# A minibinder on the surface of a UBC core domain

Let's begin with the surface our binder covers. It runs from a helix, across the face of a sheet, to a cluster of loops, and it offers both hydrophobic side chains and exposed backbone. It belongs to our target, a UBC core domain-containing protein from Opisthokonta.

Here is the target: MTEFRTNPAAAASQPQPQRNQVTSRTTNLHPHQAYEMALKRINKELADLGRDPPSSCSAGPIGDDLFHWQATIMGPGDSPYSGGVFFLAIHFPTDYPFKPPKVNFTTRIYHPNINSNGSICLDILRDQWSPALTISKGMSCILCGV

And here is the starting minibinder, 71 residues long: DSEEDEAYFRFLLHQYEIVQRMKEEFQRTGGRFSEENPPAYYAGEPKSISEQLAQQLERYRRQMEKLLARR

Predicted structure:
């Protein structure tokens, strides 16, 4: 006995892939889905900063690229950094917030957690990162001397 | 969409006001960073803080103008 439509045709009829990849069997994380989640989270952090901004800190996009921010901080008046202004560069990964942002000082500073290249040596920006952390919480940690 | 642009404009305006206050405070204290003997917490050869603050204000202003032009 022979099958005329032997083809398990259901398998091969993947027709308009550009549009309907949502129904495909592919899997964990698509680059566009990660990017859209990152954008949603970054916009949420923007809204939160606009609602309750710290008085000695500014952070936001440097241009049209929402994944590239500049932060500016003024040293607290009761700290060794009083009167200082420091600039930081922030680069969000396309899979933010599941990976930490890259944050570095562009103003060179003597600080126990900041090296001569402006890199910040804090575990919460590396292997202790959590999606519950935000730029606002990170800035507080960076300036919290002791 | 128009609500998103308004929210973003208000965010930018807020950031502009914060940085403007920082610039004013920095100038009131004499701009210590730009002198040959900067405070000890600066390492290396610091770039002009006043110029960087002015550039930041200009960038925020231009972003706000772009949003207004979209109306």
């Amino acid at each position: 006995m022979t099958e005329f439509r032997t083809n398990p045709a259901a398998a091969a009829s993947q027709p308009q892939p550009q549009r309907n990849q949502v129904t495909s069997r592919t899997t964990n994380l698509h680059p566009h889905q990660a990017y859209e989640m990152a954008l949603k989270r970054i916009n949420k952090e923007l809204a939160d900063l606009g609602r309750d901004p710290p008085s000695s800190c500014s952070a936001g996009p440097i241009g049209d690229d929402l994944f590239h921010w500049q932060a500016t901080i003024m040293g607290p008046g009761d700290s060794p950094y009083s009167g200082g202004v420091f600039f930081l560069a922030i680069h969000f990964p396309t899979d933010y917030p599941f990976k930490p942002p890259k944050v570095n000082f562009t103003t060179r500073i003597y600080h126990p957690n900041i090296n001569s290249n402006g890199s910040i040596c804090l575990d919460i920006l590396r292997d202790q990162w959590s999606p519950a952390l935000t730029i606002s919480k990170g800035m507080s940690c960076i300036l919290c001397g002791v | 969409d128009s609500e998103e642009d308004e929210a973003y404009f208000r965010f930018l305006l807020h950031q502009y006001e914060i940085v403007q206050r920082m610039k004013e405070e920095f100038q009131r204290t004499g701009g210590r960073f730009s002198e040959e003997n900067p405070p000890a917490y600066y390492a290396g050869e610091p770039k002009s803080i006043s110029e960087q603050l002015a550039q930041q204000l200009e960038r925020y202003r231009r972003q706000m103008e772009k949003l207004l032009a979209r109306r």

None of these binders has been made or assayed, so every structure and outcome you'll meet is a prediction.

The binder's first helix runs from target L46 past S58 to M74. Its connecting loop reaches target P80 through F86 and T107 through Y110, and its second helix returns over target F87 and Q70 toward D64. We compare each candidate with the reference, the best design so far, beginning with the starting sequence. Changes are always in the binder.

## E25V, Y42L and A43V

When these changes are introduced, the predicted complex is weaker, so we keep the reference. In the first helix, valine still meets target M74. In the loop, Y42 hydrogen-bonds to the backbone of target V85 and rests against F86 and T107, whereas leucine meets Y110. A43V gives up a backbone pairing with target R108 and moves to G84 and F86. The loop appears to have slipped out of register.

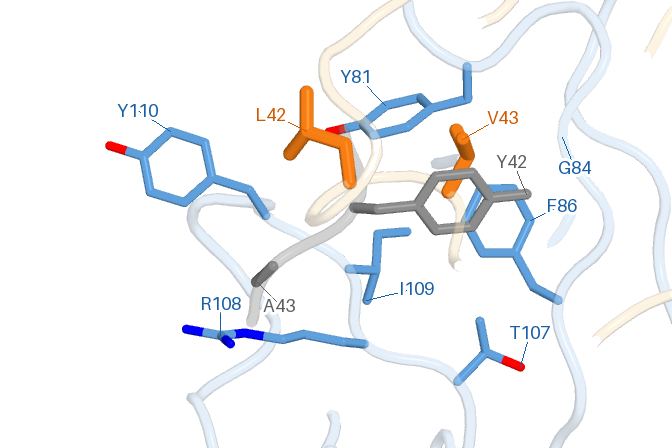
Y42L and A43V, with old side chains gray and new ones orange, lie near target F86, R108 and Y110 in blue. Dashes in these pictures mark polar contacts in a single prediction; the text goes by what most predictions agree on, which may be fewer bonds.

## M22I, A40L and Y42R

With these changes, modelled binding comes out weaker than for the reference. In the first helix, isoleucine trades target S56 and C57 for V85. In the loop, L40 only grazes target I109, and R42 finds no lasting partner. Binder Y41 also loses its hydrogen bonds to target S82 and G84, so a loosened loop is a plausible cause.

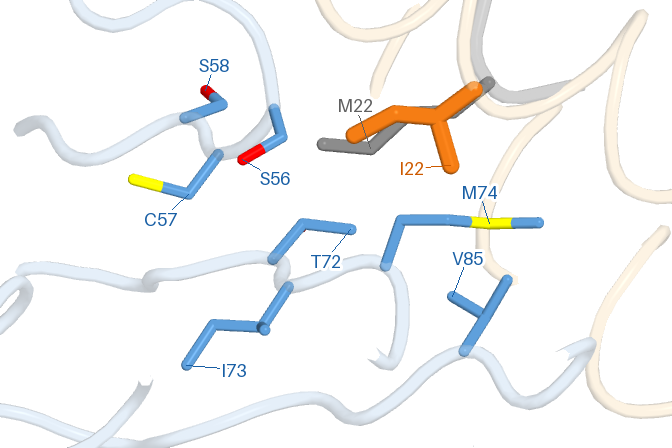
M22I is shown with target S56, C57, T72, M74 and V85.

## R21Y, A43Y and Y60F

Where these changes are made, predicted affinity falls steeply. The binder cannot be placed reliably, so we have only the old contacts to consider. Binder R21 has no steady partner, A43 sits against target R108, I109 and Y110, and Y60 hydrogen-bonds to target S58. Tyrosine might crowd the loop, and phenylalanine removes a bonding hydroxyl from the second helix.

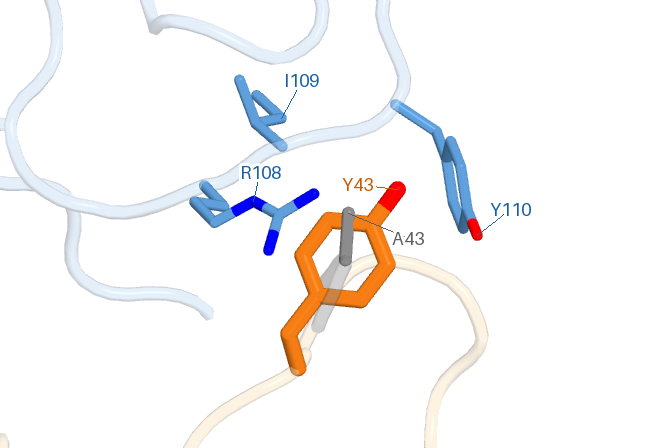
A43Y is overlaid on the reference pose beside target R108, I109 and Y110.

## F11M, F26Y and G44V

When we introduce this set, the computed complex is much weaker. In the first helix, F11 spans target L46, L49, G60 and P61, while methionine reaches just L46 and G50. F26Y keeps its contact with target V85. G44V stays at the fringe, yet its neighbours Y42 and A43 lose hydrogen bonds to the target backbone. Perhaps the loop needs a shape that glycine adopts more easily.

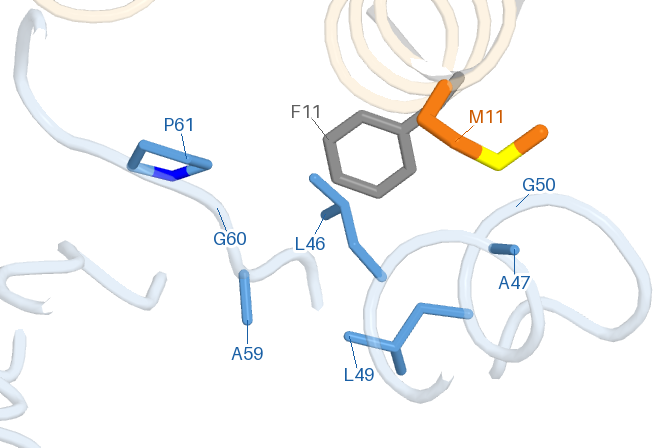
F11M appears among target L46, L49, G50, G60 and P61.

## Y8R, H14A and I18T

With these first-helix changes, predicted binding comes out stronger, and this candidate becomes the reference. Arginine keeps tyrosine's contact with target L46, adds L66 and hydrogen-bonds to N43. Its long stem and polar tip seem suited to that mixed patch. H14A gives up a hydrogen bond to target G50, I18T only skims target P53, and binder Y60 gains a bond to the backbone of target G60. Arginine is a tempting explanation, but the changes arrive together.

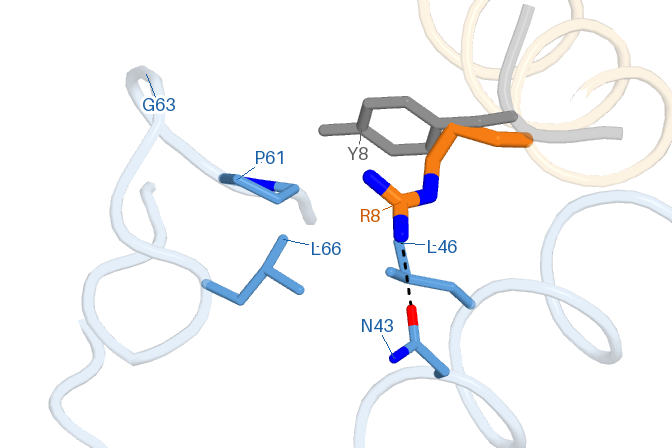
Y8R is shown with target N43, L46 and L66.

## F26T, F33Y and I49M

Where these changes are made, expected affinity drops sharply. Binder F26 and I49, from opposite helices, both cover target V85. Threonine hardly reaches it, and methionine keeps it but loses target F87. In the loop, Y33 gains target F86, while Y41 leaves target P80 and Y81. Uncovering hydrophobic surface probably outweighs the gains.

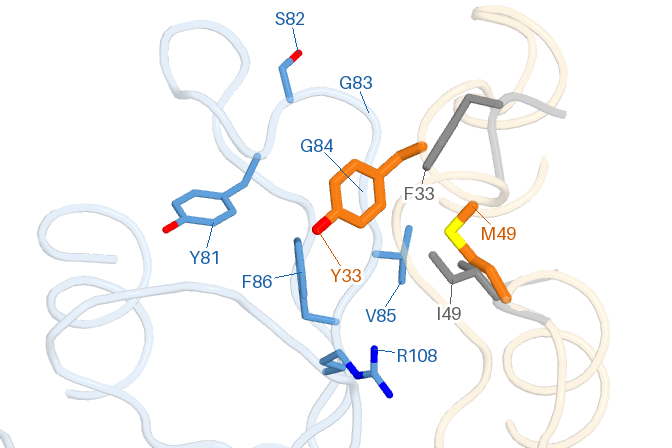
F33Y and I49M appear near target V85 and F86, with the old binder overlaid on the new pose.

## F11A, Y41H and A43G

When these changes go in, the predicted complex is about as tight as before, and the reference stays. Alanine retains only target L46. Histidine exchanges tyrosine's broad network for a hydrogen bond to the backbone of target T106, and glycine lets go of R108 through Y110. Binder T18 and Q56 gain contacts with target S58 and Q70, respectively, but the contacts don't really explain why so much loss is tolerated.

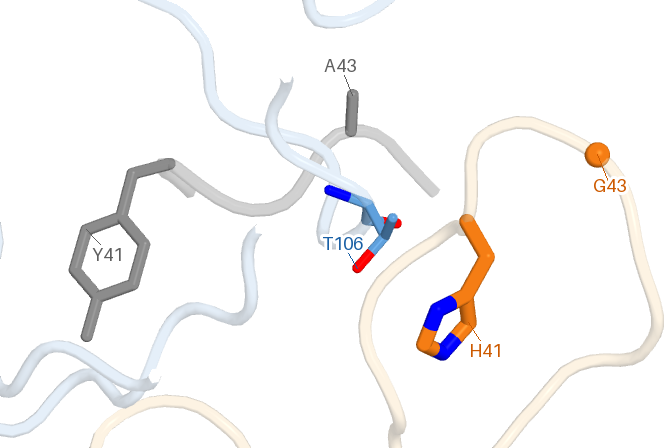
Y41H and A43G are shown with target T106, with the old binder overlaid on the new pose.

## Y41F, A43E and L53D

With this set, computed binding comes out far weaker than for the reference, and no dependable placement emerges. Y41F removes a hydroxyl near target S82 and G84, and A43E adds bulk and charge where the loop pairs with target R108. In the second helix, L53D replaces a leucine lying against target F87. Burying a carboxylate there would probably be costly.

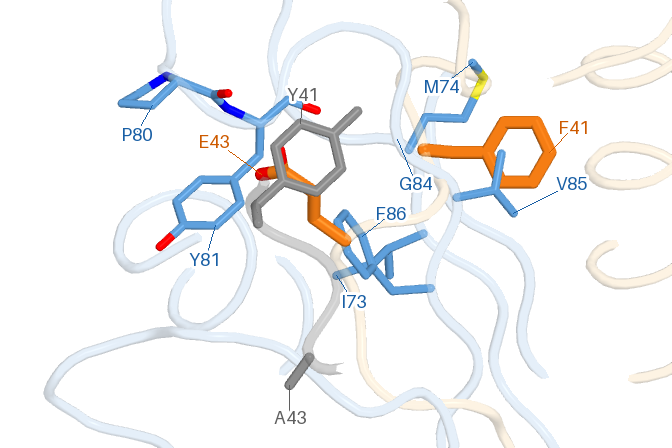
Y41F and A43E are overlaid on the reference pose near target P80, Y81, G84 and F86.

## F11M, F33S and Y60S

Where these changes are made, modelled affinity slips. Methionine keeps only target L46 and G60, and binder position 33 has no lasting contact either way. Serine seems too short to replace Y60's hydrogen bonds to target S58 and G60. Binder Q15 also loses its bonds to target S58 and A59, so both helices give up polar contacts along this strand.

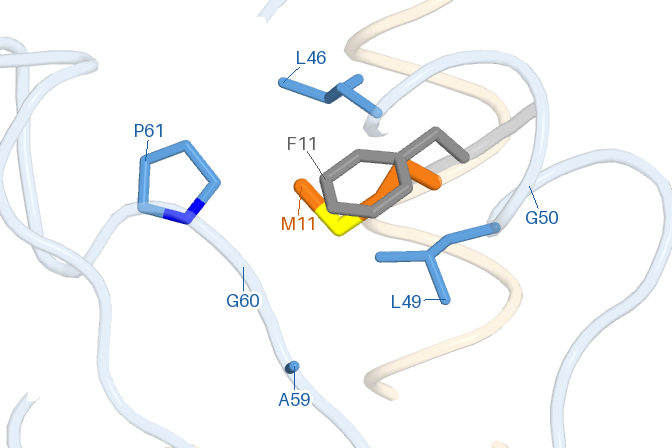
F11M is shown beside target L46, L49, G60 and P61.

## F11A, M22I and Q56R

When these changes are introduced, the predicted complex is tighter, and we carry all three into a new reference. Alanine again keeps only target L46, but binder A14 now meets target G50, and binder Q15 adds a hydrogen bond to the backbone of target L49. Removing the ring may let the helix settle closer.

Isoleucine leaves target S56 and C57 for V85 while keeping T72 and M74, a reasonable setting for a branched hydrophobic residue. In the second helix, arginine lies along target Q70 and F87, where glutamine only brushes Q70.

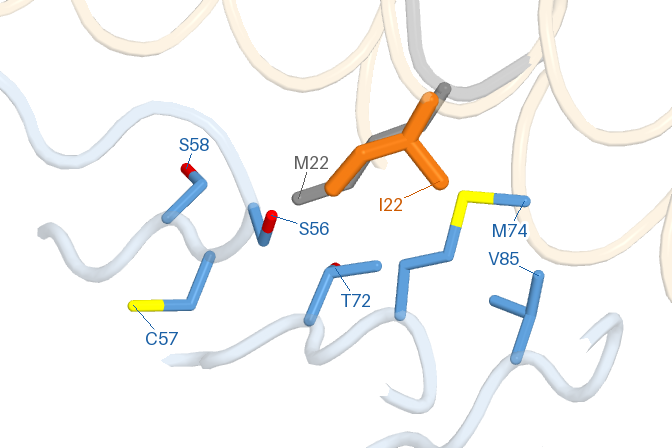
M22I appears with target S56, C57, T72, M74 and V85.

## L13R, Q15N and I22M

With these first-helix changes, expected binding comes out weaker than for the reference. Binder position 13 stays clear of the target. The shorter asparagine keeps hydrogen bonds to target S58 and A59 but misses L49. Methionine regains target S56 and C57, adds I73 and loses V85. Notice that its wider reach doesn't rescue this candidate.

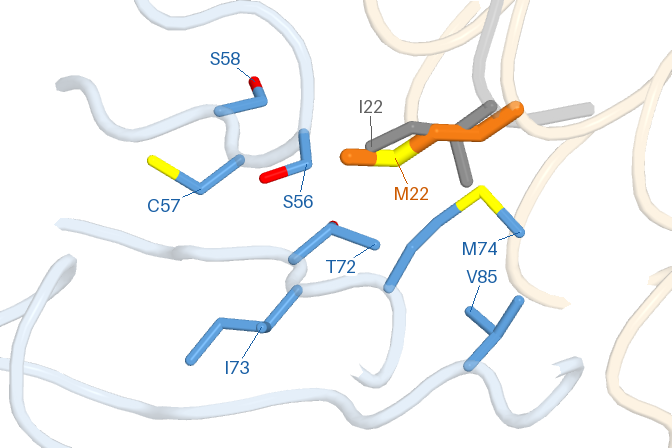
I22M is shown among target S56, C57, I73, M74 and V85.

## A14L, Q15M and A43S

Where these changes are made, predicted affinity falls a long way, and the binder shifts on the target. Methionine lies against target S58, A59 and G60 without glutamine's hydrogen bonds. Leucine keeps target P53 but loses G50, and in the loop, serine releases target R108 through Y110. Losing anchors in both helix and loop may account for the shift.

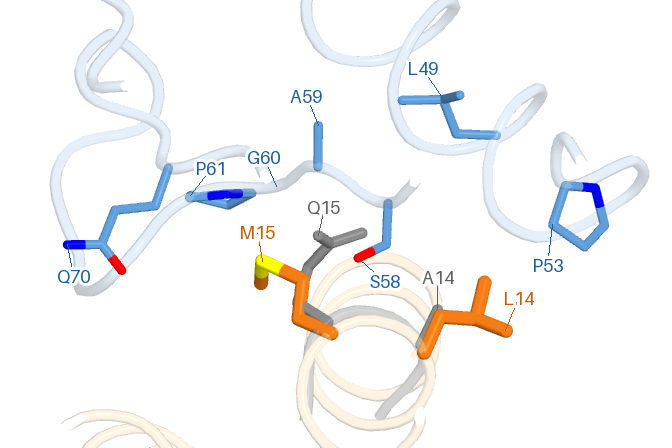
Q15M and A14L appear near target P53, S58 and A59, with the old binder overlaid on the new pose.

## A11Q, A40M and Q52N

When this set goes in, the modelled complex is much weaker. Locally we see little reason: Q11 adds target A47, M40 still only skims target Y110, and N52 keeps target F87. Elsewhere, binder R8 loses target L66, and binder Y41 loses target S82 and F86. The damage may be indirect, and its size remains unexplained.

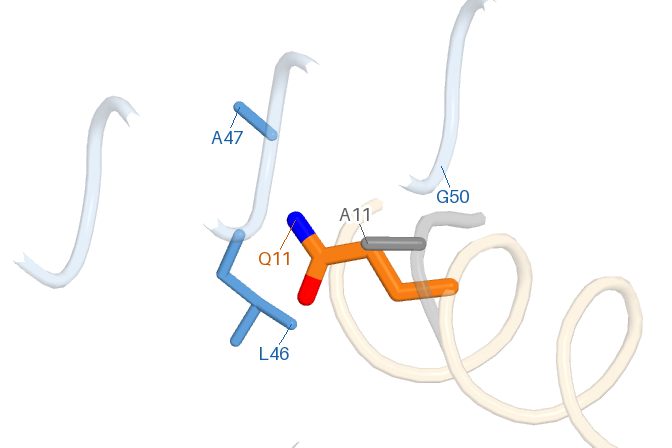
A11Q is shown beside target L46, A47 and G50.

## Q15F, V19L and Y60F

With these changes, predicted binding comes out weaker than for the reference. F15 spreads over target L46, L49, A59 and G60, and L19 settles against target S58 and T72. But glutamine's side-chain hydrogen bonds disappear, leaving a bond from the binder backbone to target S58. F60 still touches target G60 and Q70, without tyrosine's hydrogen bonds. Extra hydrophobic contact apparently cannot replace this polar network.

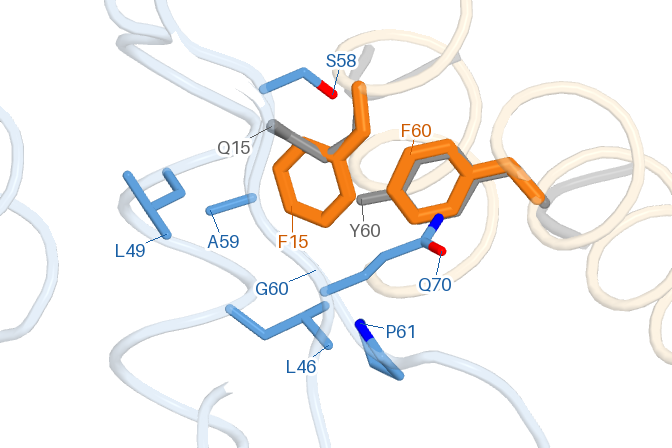
Q15F and Y60F appear with target L49, S58, A59, G60 and Q70.

## Q15W, Y42A and Q63M

Where these changes are made, computed affinity plunges, and the binder's position becomes uncertain. In the reference, all three residues hydrogen-bond to target backbone: Q15 to L49 and A59, Y42 to V85, and Q63 to P61 and I62. The replacements probably disturb both helices and the loop at once.

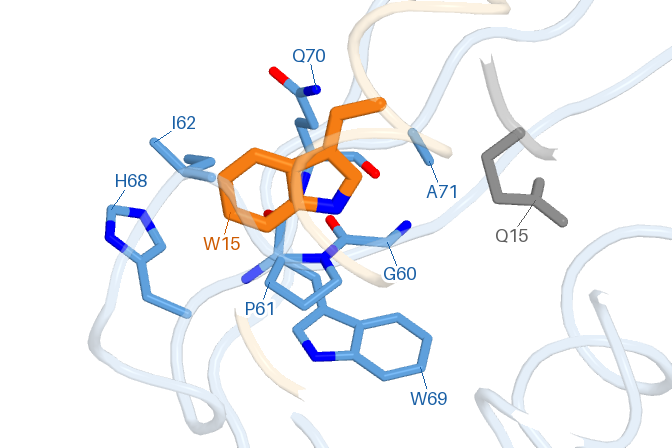
Q15W is overlaid on the reference pose near target G60, P61, I62 and Q70.

## R21Q, T29M and K66H

When these changes are introduced, the predicted complex is essentially no different in strength, so the reference stays. In the first helix, glutamine drops faint contacts with target P54 and S55, while methionine gains G83. In the second, histidine loses lysine's salt bridge to target D64. These peripheral effects may be small, or they may cancel.

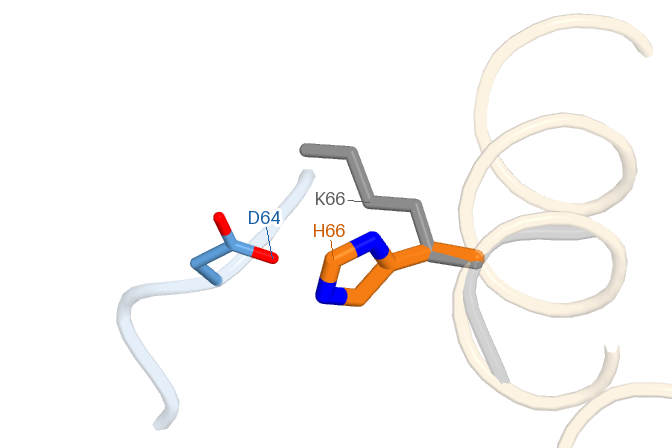
K66H is shown beside target D64.

## R21A, I22T and A40L

With this set, modelled binding comes out far weaker than for the reference. R21A removes only glancing contacts. The smaller, more polar threonine keeps target M74 and V85 but loses T72. Leucine gains target P80 and Y81 and a backbone pairing with Y110. Meanwhile, binder R8 loses its hydrogen bond to target N43, and binder Q15 loses those to target L49 and S58. The loop's gain seems unable to offset a loosened first helix.

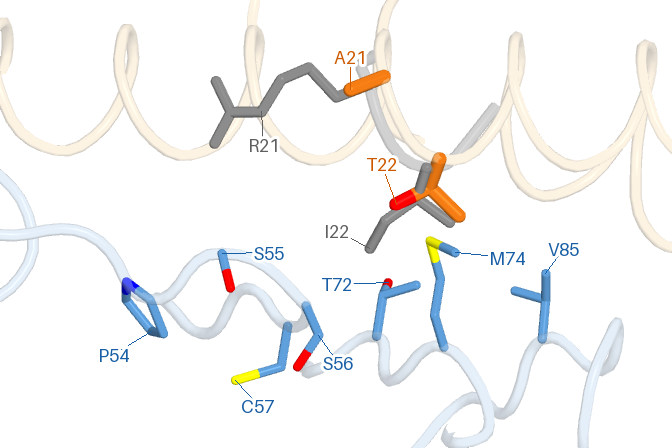
I22T and R21A appear with target P54, S55, T72, M74 and V85.

## What this target wants from a binder

Our best design carries Y8R, F11A, H14A, I18T, M22I and Q56R. It is predicted to bind more strongly than the start, with a confidently modelled interface.

Here is its sequence: DSEEDEARFRALLAQYETVQRIKEEFQRTGGRFSEENPPAYYAGEPKSISEQLAQRLERYRRQMEKLLARR

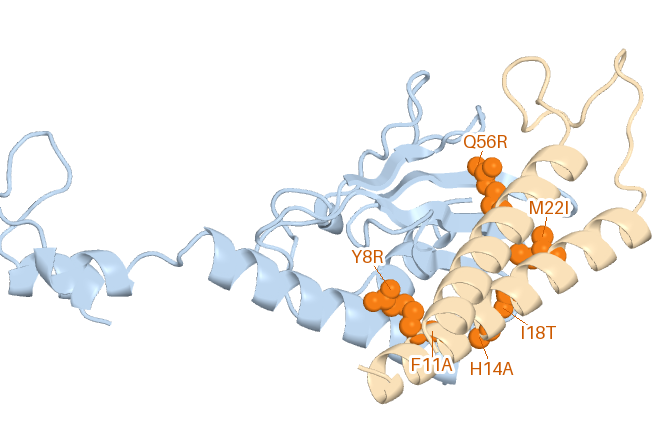
The whole final complex shows the target in pale blue and the binder in pale orange, with side chains that differ from the start as orange spheres.

Because every candidate bundles changes, our lessons are inferences. At the centre, the predictions favor polar side chains long enough to bond with target S58 and the nearby backbone: glutamine at binder position 15 and tyrosine at 60. Every candidate replacing either fares worse.

Along the binder's first helix, they favor arginine at 8, reaching target N43 and L66, together with small residues at 11, 14 and 18. Over target M74, V85 and F87, they favor hydrophobic cover from binder I22, F26, I49 and L53, with R56 alongside. In the binder's loop, Y41, Y42 and a small A43 supply aromatic contact and backbone pairing, although one candidate loses much of that network at no net predicted cost.

The predictions therefore steer us away from bulk at binder position 43, from short polar or charged residues over the hydrophobic patch, and from trading the central hydrogen bonds for more nonpolar contact.